# Mutating an antibody Fv against a DUF2255 family protein from Agrococcus

The surface that this antibody covered on its target, a DUF2255 family protein from Agrococcus, consisted of a largely polar loop with a leucine in it, neighboring strands carrying both hydrophobic and charged side chains, and the C-terminal isoleucine. All structures and binding effects described here came from computation, and none was measured.

Target sequence: MTWQPDELAAVHGAKELEIITSRADGSLRKPVPIWHAAVDGELYVRSAYGPDSAWYRRTADAAFAHIKAGGVSADVTAEHLDEDDTVHDAIDAAMREKYGAWPESLATIVSPESRRVTLRLTPGI

Starting Fv: VH: QVQLQQSGAELVKPGASVKISCKASGYDFETFYMNWVKQRPGKGLEWIGQIVLYVKYTNYNGKFKGKATLTADKSSSTAYMQFSSLTSEDSAVYFCARSNNLPRKLTYYWGQGTTLTVSS VL: DIQMTQTTSSLSASLGDRVSISCRASQDIKKFLNWYQQKPDGTVKLLIHYASNLHSGVPSRFSGSGFGTDYSLTITNLEQEDIATYFCQQSRISPWTFGAGTKLEIK

The predicted pose of the binder on its target:
């Protein structure tokens, strides 16, 4: 599945994305606010706190989560983006454009280390 | 442990509305998905939609948008499905089914079913 | 919508037999395929999820296999309690669609 353009525009326009992961029994966990950007019809998120961040680890391991942003609520599948993927430059640029008002947090999210903890989120079924 | 108790059989006239309930127990009601499924003889099973209160999310089969409305009440741990503008094609057994969103570790618990008969 | 086809509508077998029930998807569903059992009294339970994962509490004589568009449920050593209708369901693309079911009868 791919994002509808108006849907993705609404998601991108939100300052934060709430990511909701599941417990082992399948119950939903508390939402966690994170940063995100849309690039070329795809949605990307990164962990500012590296691979040990709980939301990142859980989303990557389960390959899915629920998200809410910009009035959009969706179940998504998650794919790890290889750190050498050329799209990272465009993700960095989109993050700088979107989050320029918060330079300390932005510096973390566009760091080379953040490329290793990047997920592409696709609308689930 | 997990139990889903559905409301009783309904006999209604064409054009009416009906609201079917599914009372849940044995788990944290708002953090799991509740699904609704239609079963007609010879037509198989059709997924109607799902609701999860914790994130205020509903997802409908497009075939049932405008026909079915899914709601839930946290305080009574009860999910509801309301149908409008009933026709004879809506005569079926309707199930609620609790699920999680873990496709590789999927867990389903089904209610006993509610028979709806639409007859003039 | 993804069409799910169970070409066999009913199946007759003897106690102790091995049977297989087929399910075909109209497109690749990447093993997002469940099997359900509906007893004659109408009760429904999950048997298999993700094509081959046995749900907790389901006897090991049930198994599932397949990938892509072609899936099957196998029941070995048939018992009287296995009289039921068996449905497949895809969970890859909403709406989640079901096969028409295969009714198993024991001679």
């Amino acid at each position: 599945m791919t994002w509808q353009p108006d849907e993705l525009a609404a998601v991108h326009g939100a300052k934060e994305l709430e990511i909701i992961t599941s417990r082992a029994d399948g119950s939903l966990r508390k939402p966690v606010p994170i940063w995100h950007a849309a690039v070329d019809g795809e949605l990307y998120v990164r962990s500012a706190y590296g691979p040990d961040s709980a939301w990142y680890r859980r989303t990557a391991d389960a390959a899915f989560a629920h998200i809410k942003a910009g009035g959009v609520s969706a179940d998504v599948t998650a794919e790890h983006l290889d750190e050498d993927d050329t799209v990272h430059d465009a993700i960095d640029a989109a993050m700088r454009e979107k989050y320029g008002a918060w330079p300390e947090s932005l510096a973390t999210i566009v760091s080379p280390e953040s490329r290793r903890v990047t997920l592409r989120l696709t609308p689930g079924i | 442990q997990v139990q889903l108790q559905q409301s009783g059989a309904e006999l209604v006239k064409p054009g009416a509305s009906v609201k079917i309930s599914c009372k849940a127990s044995g788990y944290d009601f708002e953090t799991f998905y509740m699904n609704w499924v239609k079963q007609r003889p010879g037509k198989g099973l059709e997924w109607i939609g799902q609701i999860v209160l914790y994130v205020k999310y509903t997802n409908y089969n497009g075939k049932f948008k405008g026909k079915a409305t899914l709601t839930a009440d946290k305080s009574s741990s009860t999910a509801y499905m309301q149908f409008s503008s009933l026709t004879s094609e809506d005569s079926a057994v309707y199930f609620c089914a609790r699920s999680n969103n873990l496709p590789r570790k999927l867990t389903y618990y089904w209610g006993q079913g509610t028979t709806l008969t639409v007859s003039s | 919508d993804i069409q799910m086809t169970q070409t066999t509508s009913s199946l007759s077998a003897s106690l102790g037999d091995r049977v297989s029930i087929s399910c075909r998807a109209s497109q690749d569903i990447k093993k997002f395929l469940n099997w359900y059992q509906q007893k004659p009294d109408g009760t429904v339970k999950l048997l298999i999820h993700y094509a081959s994962n046995l749900h907790s509490g389901v006897p090991s004589r049930f198994s599932g296999s397949g990938f892509g568009t072609d899936y099957s449920l196998t029941i070995t050593n048939l018992e009287q309690e296995d009289i039921a209708t068996y449905f497949c369901q895809q969970s890859r693309i909403s709406p989640w669609t079901f096969g028409a079911g295969t009714k198993l009868e024991i001679k």

HC and LC denote the antibody's heavy and light chains, each numbered sequentially. In the starting model, HC T31 and F32 lay along the target loop spanning D25 to L28. CDR-H2 reached from target L28 onto the strands, CDR-H3 covered target F64, and LC W96 rested against target I125. Each round was built on and compared with the baseline, the best design up to that point.

## Round 1: HC F32Y

HC F32, in CDR-H1, lay against target D25, G26 and S27. With F32Y in place, binding was expected to decrease relative to the baseline.

Tyrosine kept those contacts and added a hydrogen bond to the backbone of target D25. That bond may not have repaid the cost of stripping water from the hydroxyl. Phenylalanine stayed.

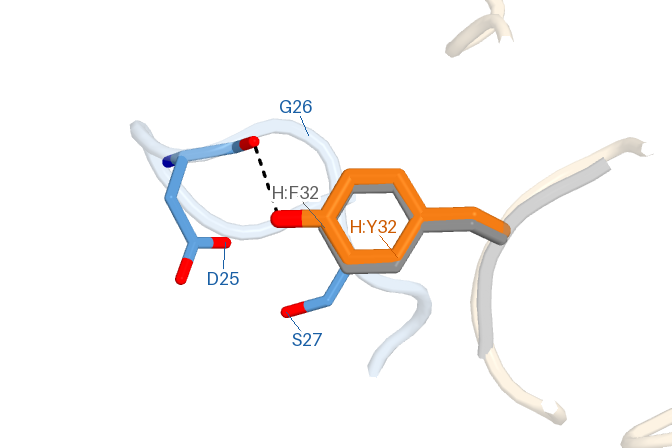
HC F32Y beside target D25, G26 and S27, with the old side chain in gray, the new one in orange and target residues in blue. These views use one predicted model apiece and draw its polar contacts as dashes; only those that persist from model to model count as bonds in the text.

## Round 2: HC Y33F+Y54R

HC Y33, in CDR-H1, hydrogen-bonded to target D75, while HC Y54, in CDR-H2, leaned on target L28. The Y33F+Y54R variant was predicted to lose a great deal of affinity.

Lacking the hydroxyl, HC F33 gave up target D75 and met L28. HC R54 touched target L28 and K30 and bonded to the L28 backbone, but brought its positive charge near target R23. The pose shifted, costing HC V55 and L102 some packing. Repulsion and the lost bond were both plausible causes, and the pair was dropped.

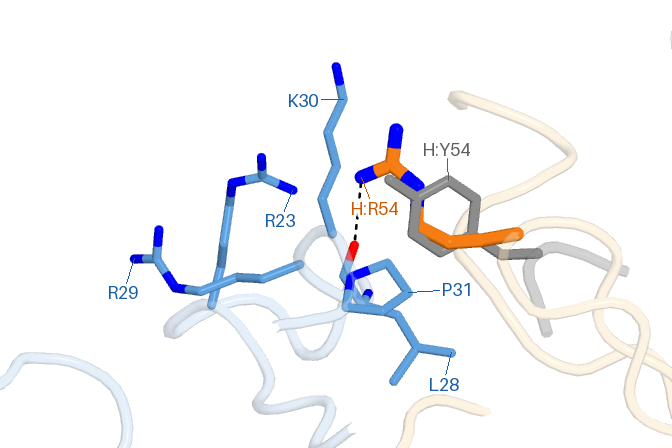
HC Y54R with target R23 and L28 through P31.

## Round 3: HC V52T

The next mutation was HC V52T, at a CDR-H2 valine that only grazed target L28. It hurt predicted binding.

Threonine made the same marginal contact, and HC Y33 gained packing against target L28, so the contacts did not explain the loss. A hydroxyl may have been unwelcome beside the leucine. The baseline stood.

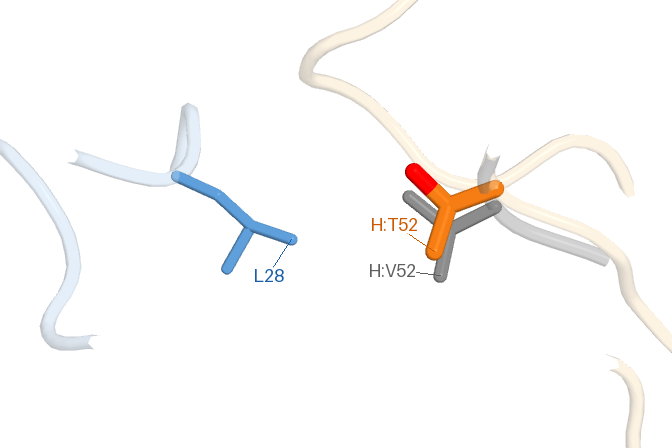
HC V52T next to target L28.

## Round 4: LC I93V

LC I93, in CDR-L3, brushed the target's terminal residues, M1 and I125. In the I93V variant, the modelled interaction was essentially preserved.

Valine settled against target M1, but trimming a hydrophobic side chain at this margin apparently mattered little. The mutation was not kept.

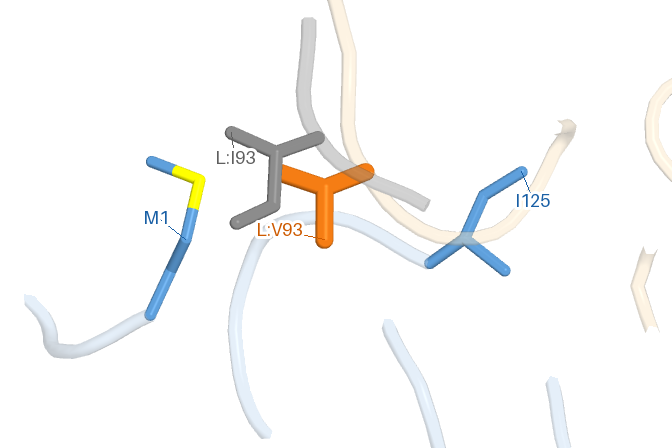
LC I93V with target M1 and I125.

## Round 5: HC L102I + LC S94D

HC L102, in CDR-H3, contacted target S22 and F64, and LC S94, in CDR-L3, scarcely reached target I125. Predicted engagement of the target by the L102I+S94D variant waned.

HC I102 held target S22 but lost F64, while LC D94 pressed against target I125. Isoleucine's earlier branching may have fitted poorly, or aspartate may have suffered near the hydrophobic, negatively charged terminus. Neither was retained.

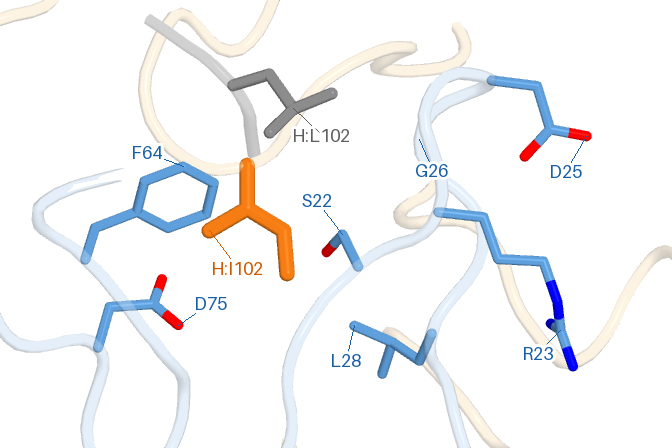
HC L102I among target residues including S22, G26 and F64.

## Round 6: HC Y54T + LC R92W

HC Y54 rested on target L28, and LC R92, in CDR-L3, skimmed target I125. Per the model, binding after Y54T+R92W moved downward.

HC T54 still reached target L28, as HC Y33 now did. LC W92 made little contact despite its size, and LC W96 lost its hold on target I125. Either a less hydrophobic HC residue or a disturbed CDR-L3 could have been responsible. Both mutations were discarded.

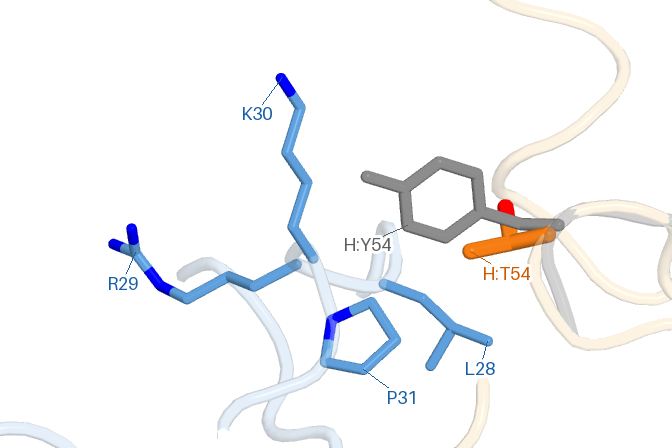
HC Y54T alongside target L28, R29, K30 and P31.

## Round 7: HC V55I+N100T

HC V55, in CDR-H2, sat against target I20, L28 and H66, with its backbone bonded to target K68. HC N100, in CDR-H3, touched target G26. Once V55I+N100T was introduced, binding was expected to increase.

Both new residues kept the same partners, although HC N101 lost contact with target F64. Isoleucine's extra carbon may have filled the hydrophobic patch more fully, but neither mutation was tested alone. Together they entered the baseline.

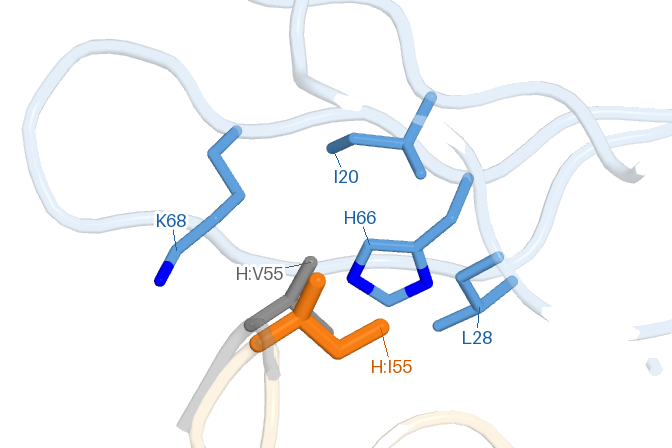
HC V55I with target I20, L28, H66 and K68.

## Round 8: HC V52A

HC V52 still made only glancing contact with target L28. The V52A variant was predicted to gain affinity.

Alanine hardly touched the target either, but its neighbors rearranged. HC Y33 gained packing against target L28 and HC Y54 against target R29, while HC Y33 and Y57 drew away from target D75. A small nonpolar residue probably gave the surrounding side chains room to settle. V52A was carried forward.

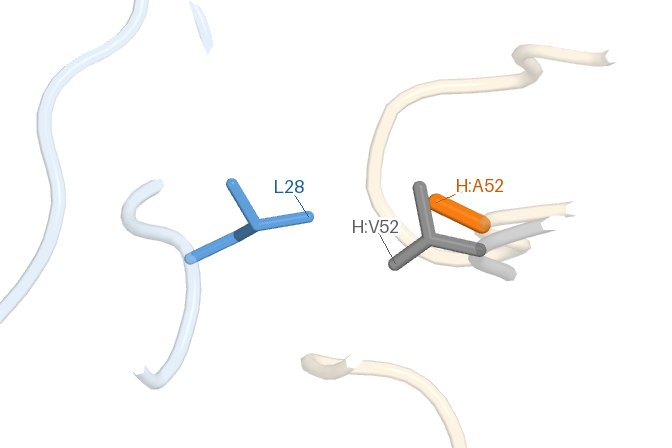
HC V52A near target L28, with the old binder laid onto the new pose.

## Round 9: HC K56E

Next came HC K56E, at a CDR-H2 lysine whose backbone hydrogen-bonded to target K68. The mutation hurt computed binding.

Glutamate formed a salt bridge with target K68 in place of the backbone bond. Opposite charges attract, but surface salt bridges compete with water, so this may have been a poor exchange. Lysine remained.

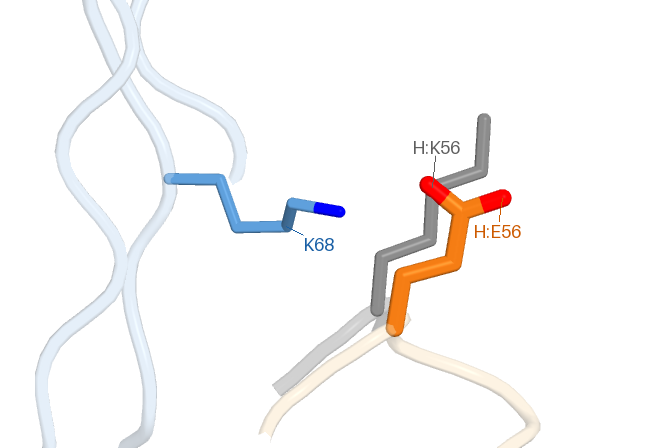
HC K56E and target K68, with the old binder superimposed on the new pose.

## Round 10: HC Y54L

HC Y54 now lay along target L28, R29 and K30. In the Y54L variant, the predicted interaction was strengthened.

Leucine kept these partners, while HC T31 lost packing with target L28 and HC F32 with target D25. The contacts alone did not account for the gain. A compact aliphatic group may have better matched the target's leucine and the hydrocarbon stems of its arginine and lysine. Y54L joined the baseline.

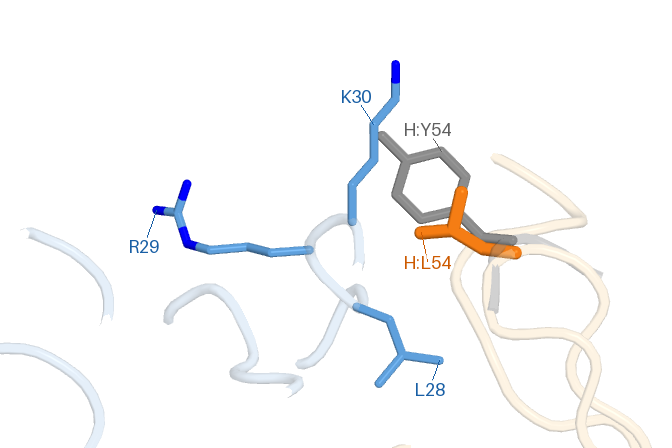
HC Y54L against target L28, R29 and K30.

## Round 11: HC L102Q

In this baseline, HC L102 rested on target G26. Modelled engagement by the L102Q variant persisted about unchanged.

Glutamine touched target S22 and hydrogen-bonded to the G26 backbone, and HC I55 picked up target H66. These gains perhaps just offset the cost of desolvating an amide. Leucine was retained.

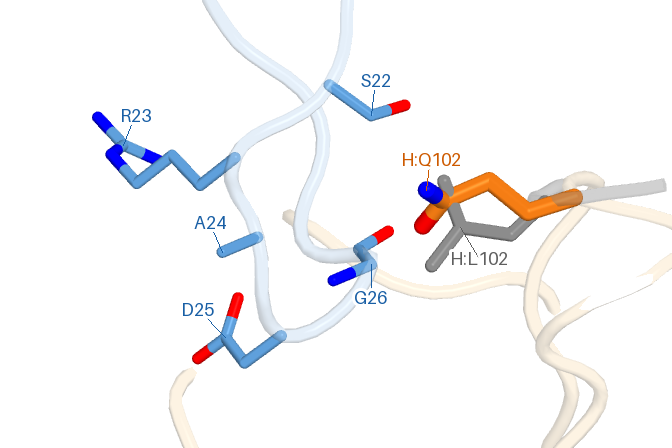
HC L102Q beside target S22 through G26.

## Round 12: HC Y33H

HC Y33 by now leaned on target L28 rather than D75. According to the model, binding after Y33H fell below the baseline.

Histidine still met target L28, but HC N101 lost both target F64 and its bond to D75, and LC R92 lost a bond to the target I125 backbone. The larger tyrosine ring may have braced the nearby loops, and it stayed.

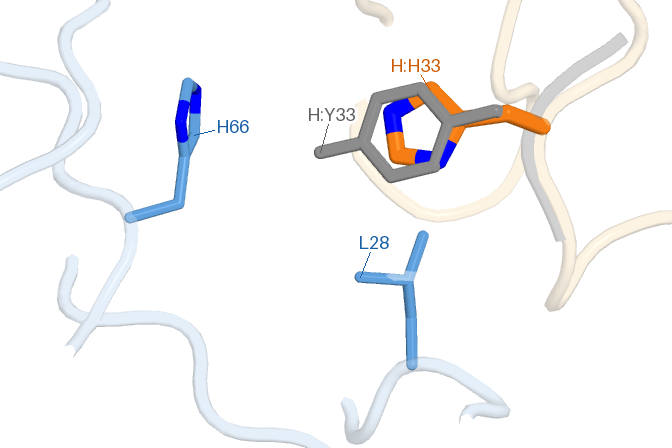
HC Y33H with target L28 and H66.

## Round 13: HC I55L

HC I55 nestled against target I20, L28 and P31, its backbone bonded to target K68. With I55L, binding was expected to decrease sharply.

Leucine kept that bond but traded target P31 for H66. HC L54 lost target R29 and K30, and HC K56 lost its bond to target K68. Renewed contacts of HC Y33 with target D75 and HC L102 with target S22 did not compensate. Because leucine and isoleucine are isomers, the likely issue was shape, with different branching unsettling CDR-H2. I55L was rejected.

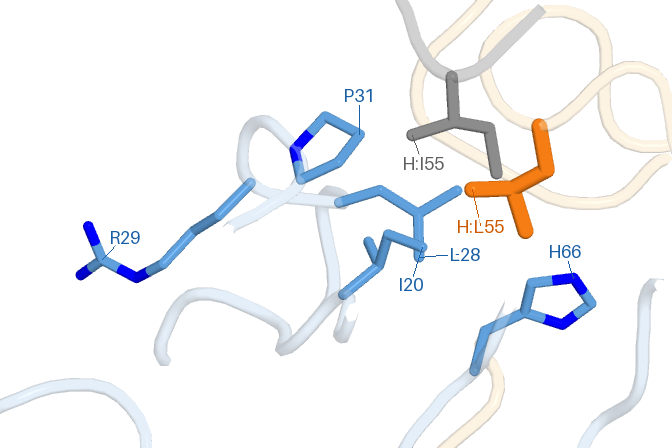
HC I55L among target I20, L28, R29, P31 and H66.

## Round 14: HC L54E + LC S91I

HC L54 covered target L28, R29 and K30, while LC S91, in CDR-L3, just reached target I125. The L54E+S91I variant was predicted to lose affinity.

HC E54 only skimmed the loop, forming no salt bridge despite the basic residues there, and LC I91 stayed marginal. HC I55 gained target H66, but HC N101 lost its bond to target D75. Lost hydrophobic packing was a plausible cause, though the LC mutation could have contributed. The baseline was unchanged.

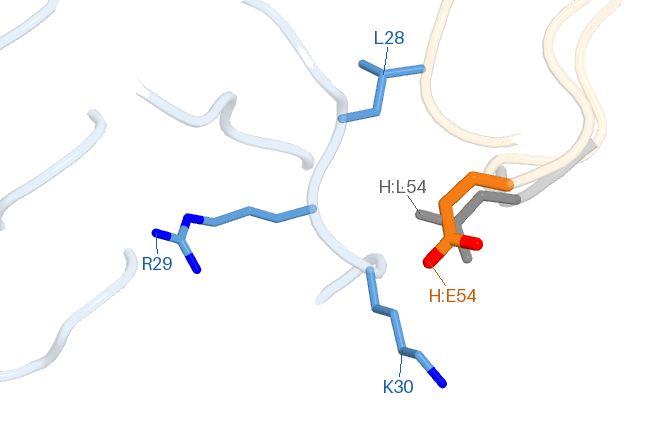
HC L54E near target L28, R29 and K30.

## Round 15: HC A52W

This round turned to HC A52W, at the alanine that lightly touched target L28. It hurt predicted binding severely.

The complex could not be modelled reliably, so no new contacts could be read. Tryptophan presumably overcrowded a position where even valine had fared worse than alanine. Alanine stayed.

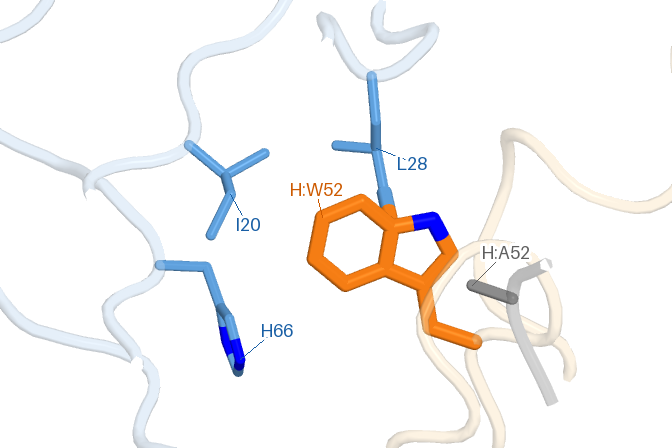
HC A52W with target I20, L28 and H66.

## Round 16: HC I55M + LC F32M

HC I55 contacted target I20, L28 and P31, and LC F32, in CDR-L1, lay against target I125. In the I55M+F32M variant, the computed interaction was weakened.

HC M55 exchanged target P31 for H66, as leucine had, while LC M32 kept target I125. HC L102 gained target S22, and HC N101 lost target F64. Methionine's flexibility may have been costly at either site, and neither mutation was adopted.

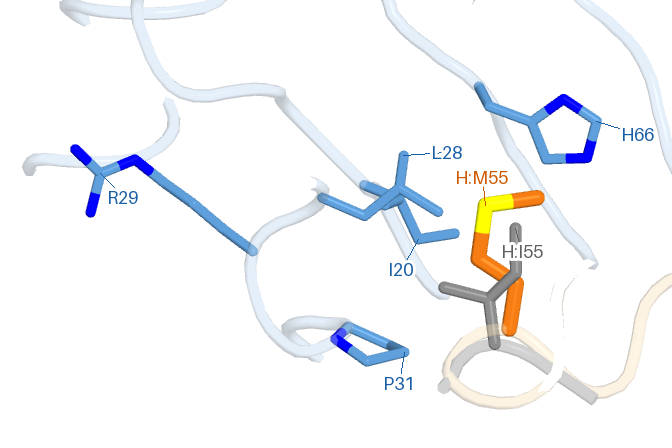
HC I55M amid target I20, L28, R29, P31 and H66.

## The final design: HC V52A+Y54L+V55I+N100T

The best design was the baseline set in round 10. It was predicted to bind far better than the starting Fv, and its interface was modelled with confidence.

Final Fv: VH: QVQLQQSGAELVKPGASVKISCKASGYDFETFYMNWVKQRPGKGLEWIGQIALLIKYTNYNGKFKGKATLTADKSSSTAYMQFSSLTSEDSAVYFCARSTNLPRKLTYYWGQGTTLTVSS VL: DIQMTQTTSSLSASLGDRVSISCRASQDIKKFLNWYQQKPDGTVKLLIHYASNLHSGVPSRFSGSGFGTDYSLTITNLEQEDIATYFCQQSRISPWTFGAGTKLEIK

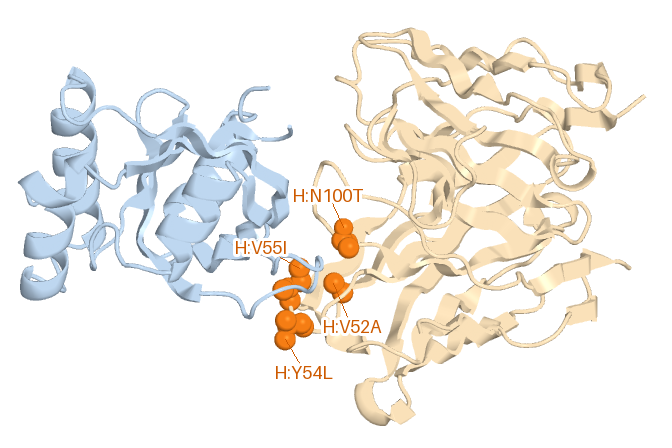
The final complex, with the target in pale blue, the binder in pale orange and side chains that differ from the start as orange spheres.

## What this target wanted from a binder

The predictions favored closely fitted nonpolar packing around target L28. In CDR-H2, that meant a small alanine at HC 52, leucine at HC 54 and beta-branched isoleucine at HC 55, although the isoleucine's gain over valine was never separated from HC N100T. In CDR-H1, they preferred phenylalanine at HC 32 and tyrosine at HC 33.

Hydrogen bonds framed this core, linking the HC T31 backbone to target L28, the HC I55 and K56 backbones to target K68, and HC N101 to target D75. HC Y57 covered target H66 and S73, HC N101 and P103 covered target F64, and LC F32 and R92 held target I125. Glutamine at HC 102 and valine at LC 93 were tolerated without benefit.

The predictions argued against bulk or polarity at HC 52, leucine at HC 55 and glutamate at HC 56. Charged or small polar residues at HC 54 and methionine at HC 55 also fared poorly, though they were only tried alongside other mutations. On this surface, the predictions favored refining side-chain shape over adding a hydrogen bond or salt bridge.